# Fitting a helical minibinder to a ferredoxin domain

The starting design was an 84-residue helical minibinder set against a (2Fe-2S) ferredoxin domain-containing protein from Microvenator marinus. Every structure and binding outcome described here came from computer prediction, not from measurement.

Target sequence: MEECMARDLRKIQNVVLVCQGKDCKKNGAKDVLCGVKSALKDLGAHRETMIVKTKCTGQCKKAPVMGIQPHGVWLTEGTEKSAAATIHATIGERLKIVS

Starting binder: SFVEKLKEYARNMFEEAKKEYVKKNPKLAKFFEEQLKELEEFIDEVAKFSGDDEEFKEKMKFIVKEYALGLIRLMKLNLEEENG

The binder's third helix made most of the contacts. Near its start, binder residues E55, F56 and K59 gathered around the target's R10, which also formed a salt bridge with binder D53. Further along, F62, I63, E66, Y67 and L71 lay across the target's strands and neighboring loops, while R73, L74 and L77 met the target's W74. The binder's second helix added F31, F42 and V46, against target T57, M50 and L9 respectively.

Each mutant was made from the best design so far, called the baseline, and compared with it.

## 1. E55W/E81D

Predicted affinity following E55W/E81D turned out essentially unchanged. On the binder's third helix, tryptophan leaned on the target's R10 as glutamate had. In the binder's tail, the shorter aspartate kept a backbone hydrogen bond to target K61 but let go of C60 and K62, at no apparent net cost.

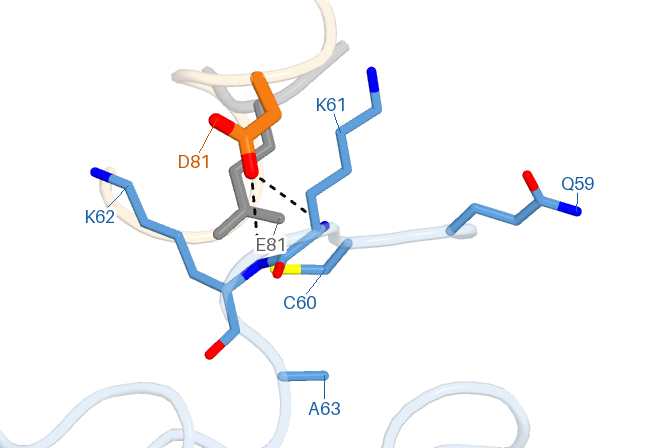
E81D beside target C60, K61 and K62, with the old side chain in gray, the new one in orange and target residues in blue. Each close-up shows one of several predicted models, with close polar atoms joined by dashes; the text goes by what most predictions agree on, which may be fewer bonds.

## 2. M75F

M75F was predicted to leave the binder just as able to bind the target. The methionine, late in the third helix, had no persistent contact, and phenylalanine only grazed the target's T57. The ring probably buried too little surface to matter.

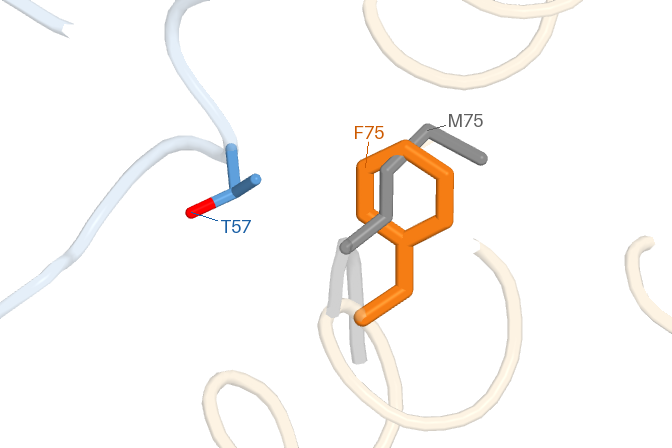
M75F near target T57.

## 3. F56L/L77F

The affinity of F56L/L77F was estimated to be close to the baseline's. Leucine took over the packing against target L9 and R10, and phenylalanine the packing against target W74. Both substitutions traded one hydrophobic side chain for another and kept the same partners.

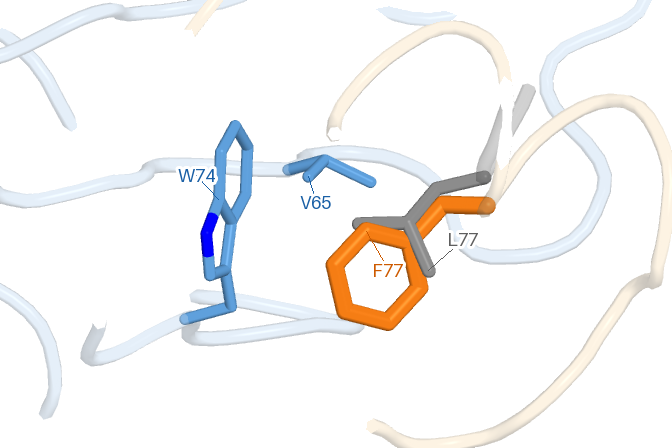
L77F with target V65 and W74.

## 4. K59W/R73L

Against the target, K59W/R73L performed on par with the baseline in the prediction. Tryptophan retained the lysine's contacts with target R10 and I12, adding packing and a backbone hydrogen bond at L9. Leucine replaced arginine against target W74. Binder L74 lost touch with that tryptophan, among other rearrangements, so gains and losses may have canceled.

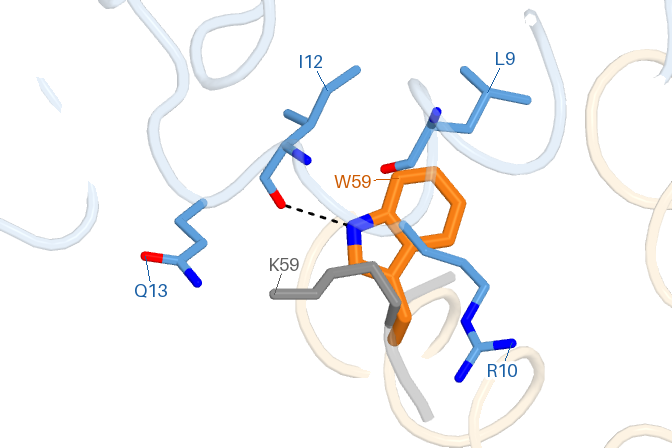
K59W among target L9, R10, I12 and Q13.

## 5. R73E

Modelled engagement of the target by R73E persisted unchanged. Glutamate rested on the target's W74 just as arginine had. Since the charge was reversed without consequence, this contact probably relied on the side chain's carbon stem.

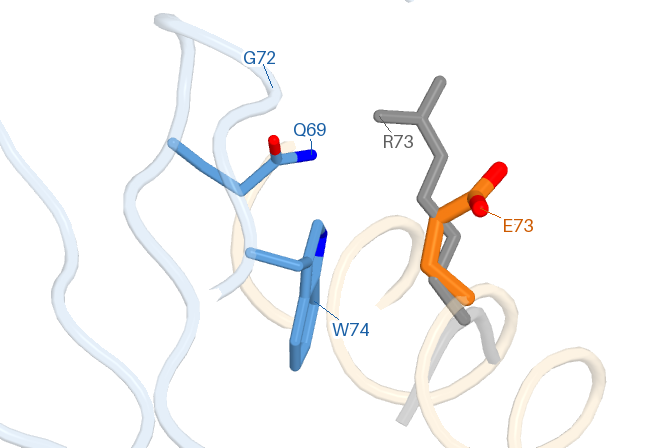
R73E near target Q69, G72 and W74.

## 6. E81L

E81L went down as no predicted change from the baseline. Leucine cannot make the glutamate's hydrogen bonds to the backbone of target K61 and K62, and it kept only some packing on K62. Those bonds, out in the binder's tail, seemed to be worth little.

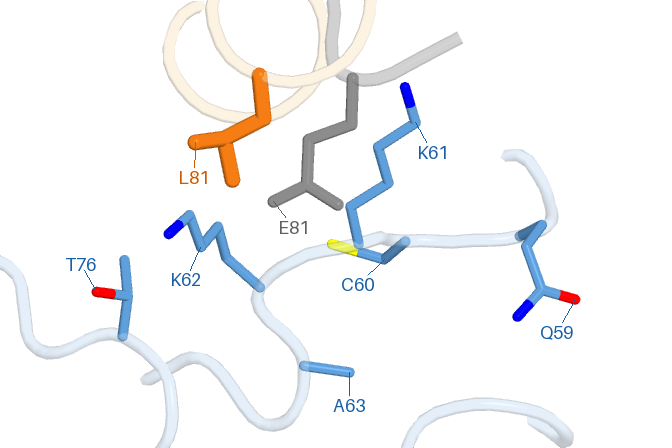
E81L beside target C60, K61 and K62.

## 7. I63R

Predicted affinity following I63R turned out far lower. The isoleucine, in the middle of the third helix, had nestled against the target's hydrophobic I12 and M50. With arginine there, the binder could not be placed reliably, so no new contacts could be read. A long, charged side chain was probably too costly to bury in this greasy patch.

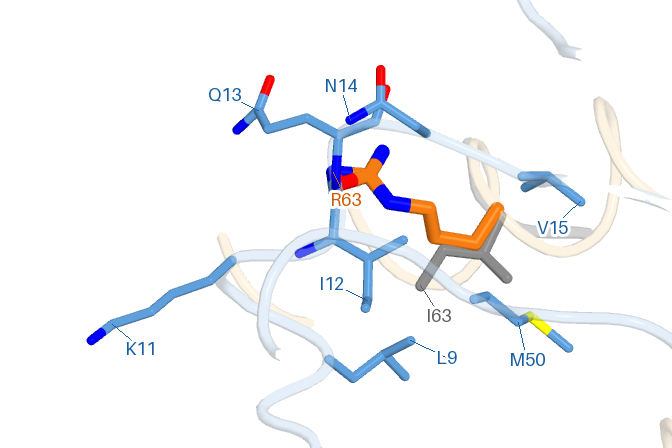
I63R with target L9, I12, V15 and M50.

## 8. E55R/E66L

E55R/E66L was predicted to leave the binder less able to bind the target. Arginine still touched target R10, now pairing like charges. Leucine preserved the glutamate's packing on target V15, Q69 and P70 and reached N14, but lost the hydrogen bond to Q69.

The binder also shifted, its second helix gaining backbone hydrogen bonds to target K55 and C56. Repulsion or the missing bond to Q69 could explain the decline, but the substitutions were not tested separately.

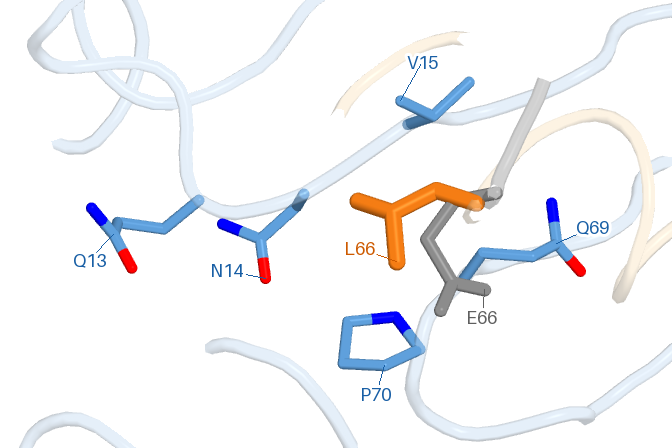
E66L with target N14, V15, Q69 and P70.

## 9. F62A

The affinity of F62A was estimated to be lower than the baseline's. The phenylalanine, on the third helix, had covered target Q13 and P70, and alanine reached neither. Proline is a good partner for an aromatic ring, and cutting back to a methyl group probably left this surface exposed.

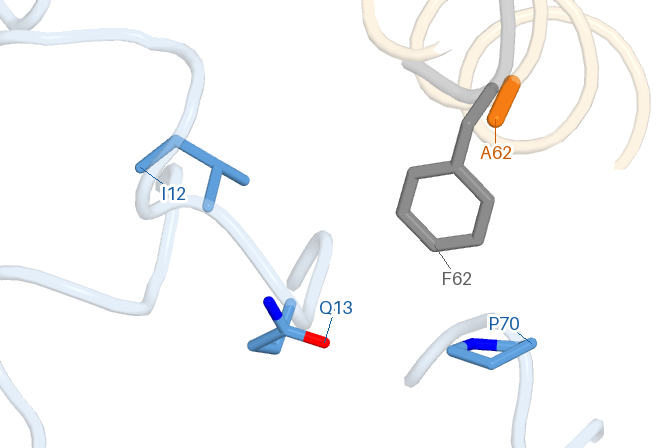
F62A near target I12, Q13 and P70.

## 10. F62L/L77M

In the model, F62L/L77M performed on par with the baseline. Methionine kept the contact with target W74, while leucine at binder position 62, like alanine, found no lasting partner. Losing the ring therefore did not always carry a penalty. The binder shifted, bringing its E38 onto target K55 and its Y67 onto target L17, which may have compensated.

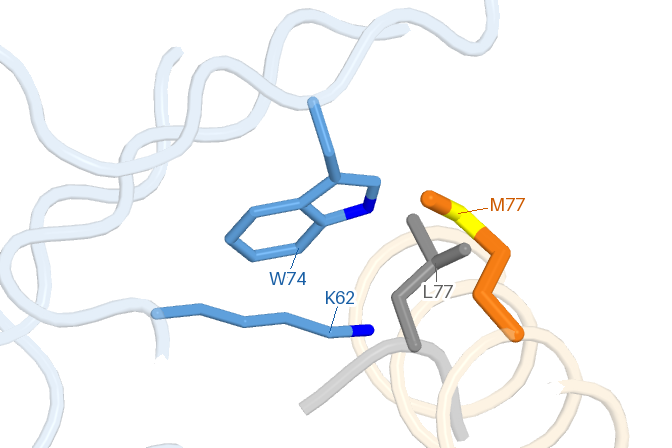
L77M near target K62 and W74, with the old binder overlaid on the new pose.

## 11. F14L/F62W

Predicted engagement of the target by F14L/F62W intensified. Position 14, in the binder's first helix, stayed off the interface with either residue. Tryptophan at 62 kept the packing on target Q13 and P70 and extended it to I12. Binder Q35 and E38 also gained hydrogen bonds to the backbone of target C56 and K55, respectively.

The broader ring was a plausible source of the gain, although F14L could have helped by altering the binder's own packing. Both substitutions were carried into the new baseline.

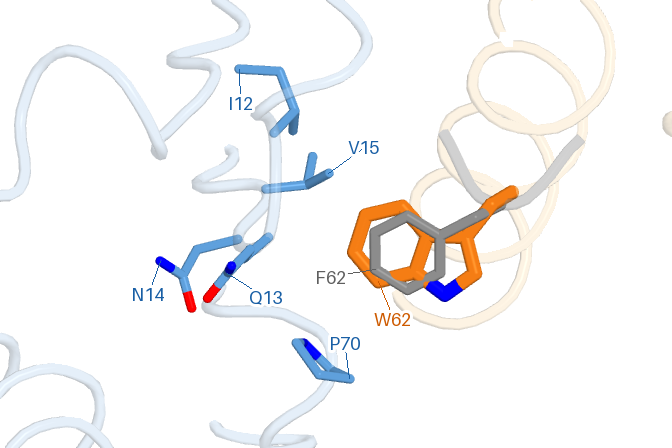
F62W against target I12, Q13 and P70.

## 12. E66H

E66H registered as no predicted change from the new baseline. Histidine reproduced the glutamate's hydrogen bond to target Q69 and its packing on Q69 and P70. Together with the mutant containing E66L, this suggested that hydrogen bonding mattered more here than negative charge.

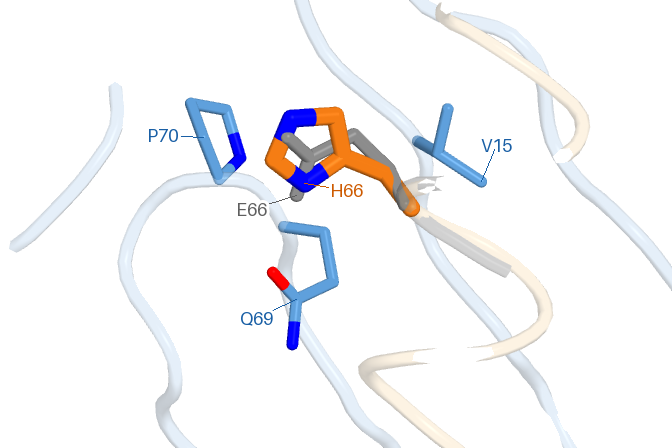
E66H with target V15, Q69 and P70.

## 13. F56A

Computed affinity following F56A turned out about the same. Alanine only brushed target L9 and R10, where phenylalanine had packed. Binder F49 gained a contact with L9 and may have filled in for the missing ring.

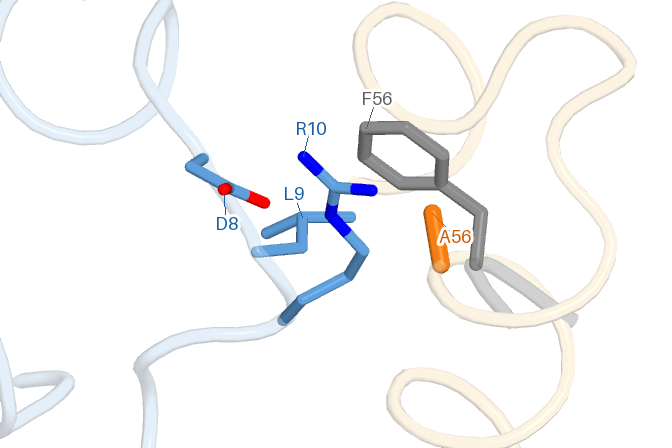
F56A beside target L9 and R10.

## 14. K59R

K59R was expected to leave the binder just as able to bind the target. Arginine kept the packing on target R10 and the hydrogen bond to the backbone of I12, while trading packing on I12 for L9. Both side chains are long hydrogen bond donors, which probably made them interchangeable.

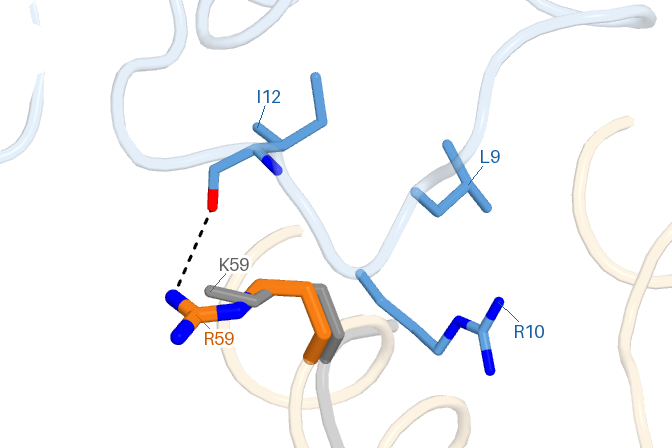
K59R with target L9, R10 and I12.

## 15. E55D/G70L

The affinity of E55D/G70L was estimated to be close to the baseline's. The shorter aspartate lost contact with target R10. Midway along the third helix, glycine had offered only a backbone hydrogen bond to target W74, whereas leucine packed against V15, L17, G67, Q69 and W74. That filling brought no net gain, perhaps because contacts were lost elsewhere, including binder F42 on target V52.

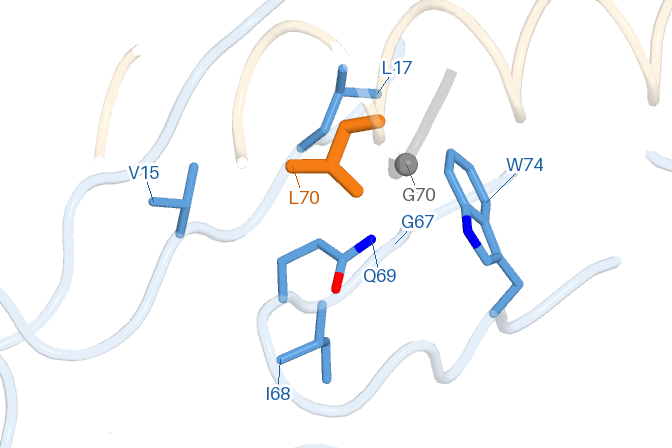
G70L among target V15, L17, G67, Q69 and W74.

## 16. L74F/N78L

L74F/N78L performed on par with the baseline in the prediction. Phenylalanine kept the leucine's contacts with target T57 and W74 and added V65. A turn further along the helix, replacing asparagine with leucine exchanged a hydrogen bond to the backbone of target T57 for packing on K62. The added hydrophobic contact may merely have offset the lost bond.

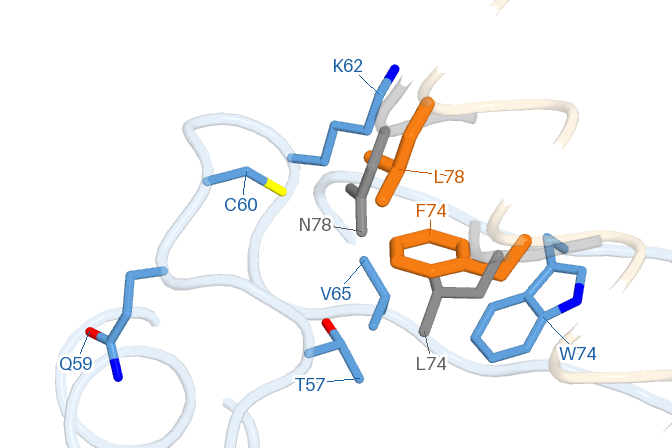
L74F/N78L with target T57, K62, V65 and W74.

## 17. L71I

Modelled engagement of the target by L71I held steady. In this baseline the leucine had no stable target contact, and isoleucine made none either. Binder L74 slipped off target T57 without evident cost.

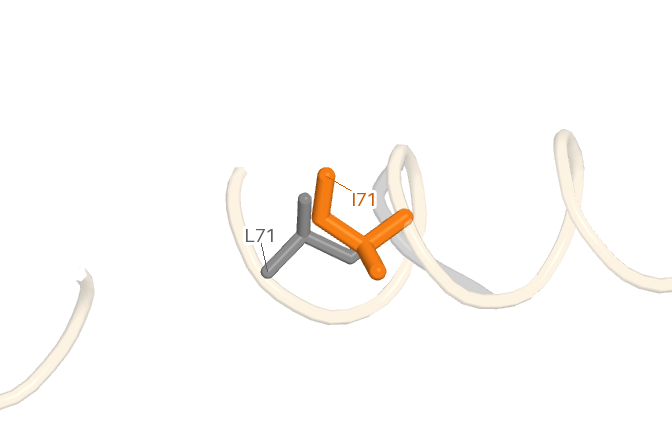
L71I, with no target residue close enough to draw.

## 18. Q35N

Q35N came in as a predicted improvement on the baseline. The glutamine, on the second helix, had hydrogen-bonded to the backbone of target C56. Asparagine, one carbon shorter, bonded to the backbone of both K55 and C56 and packed on K55.

Nearby, binder F31 gained packing on target C56, E34 met target K55, and E38 exchanged its backbone hydrogen bond for a salt bridge with that lysine. The shorter amide probably let the helix settle more snugly against this loop. Q35N joined the baseline.

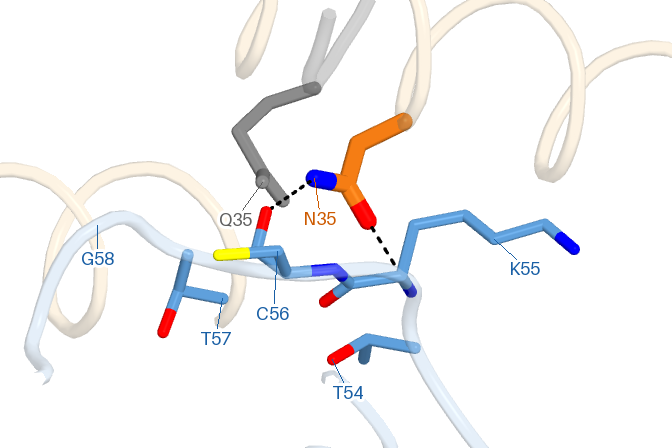
Q35N beside target K55, C56 and T57.

## 19. E34N/F49Y

Predicted affinity following E34N/F49Y turned out essentially unchanged. Asparagine stayed against target K55, suggesting that the glutamate's charge was dispensable. At the far end of the second helix, tyrosine reached target M5 where phenylalanine had lacked a regular partner, but this peripheral contact brought no evident benefit.

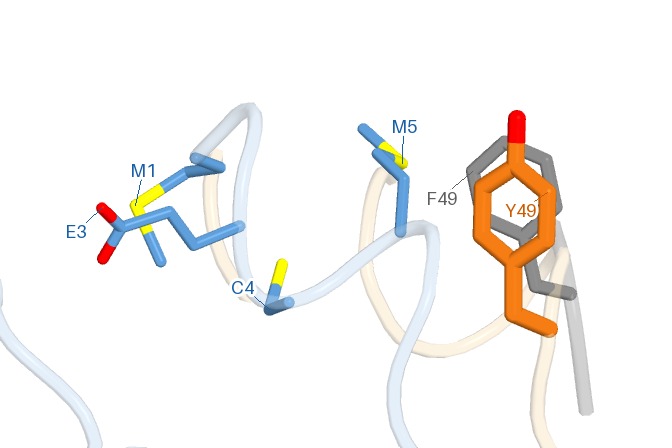
F49Y near target M1, E3, C4 and M5.

## What this target wants from a binder

The best design carried F14L/Q35N/F62W. It was predicted to bind better than the starting design, and its interface was modelled with confidence.

Final binder: SFVEKLKEYARNMLEEAKKEYVKKNPKLAKFFEENLKELEEFIDEVAKFSGDDEEFKEKMKWIVKEYALGLIRLMKLNLEEENG

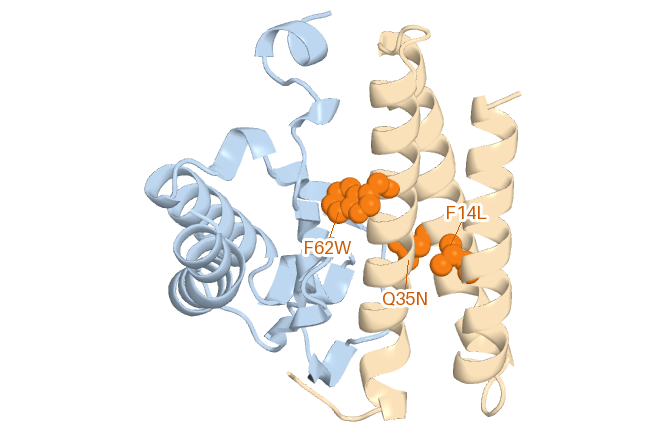
The final complex, with the target in pale blue, the binder in pale orange and side chains that differ from the start as orange spheres.

The predictions favored a hydrophobic center, with isoleucine at binder position 63 against target I12. Next to it, they favored a large aromatic at 62, spanning target I12, Q13 and P70, though tryptophan's gain came together with F14L. At 66, glutamate or histidine supplied a hydrogen bond to target Q69. Binder F42, Y67 and L71 also packed on the target's strands in the final model, but the first two were never varied.

On the second helix, the predictions favored a short amide at 35 to meet the backbone of target K55 and C56, with binder F31 packing nearby and E38 pairing with the lysine. This was the only gain traced to a single substitution.

Binder positions 56, 59, 73, 75, 77 and 81 tolerated varied side chains, and extra hydrophobic bulk alone was no dependable route to better predicted binding. The changes to avoid were arginine at 63 above all, then alanine at 62, and arginine at 55 combined with leucine at 66.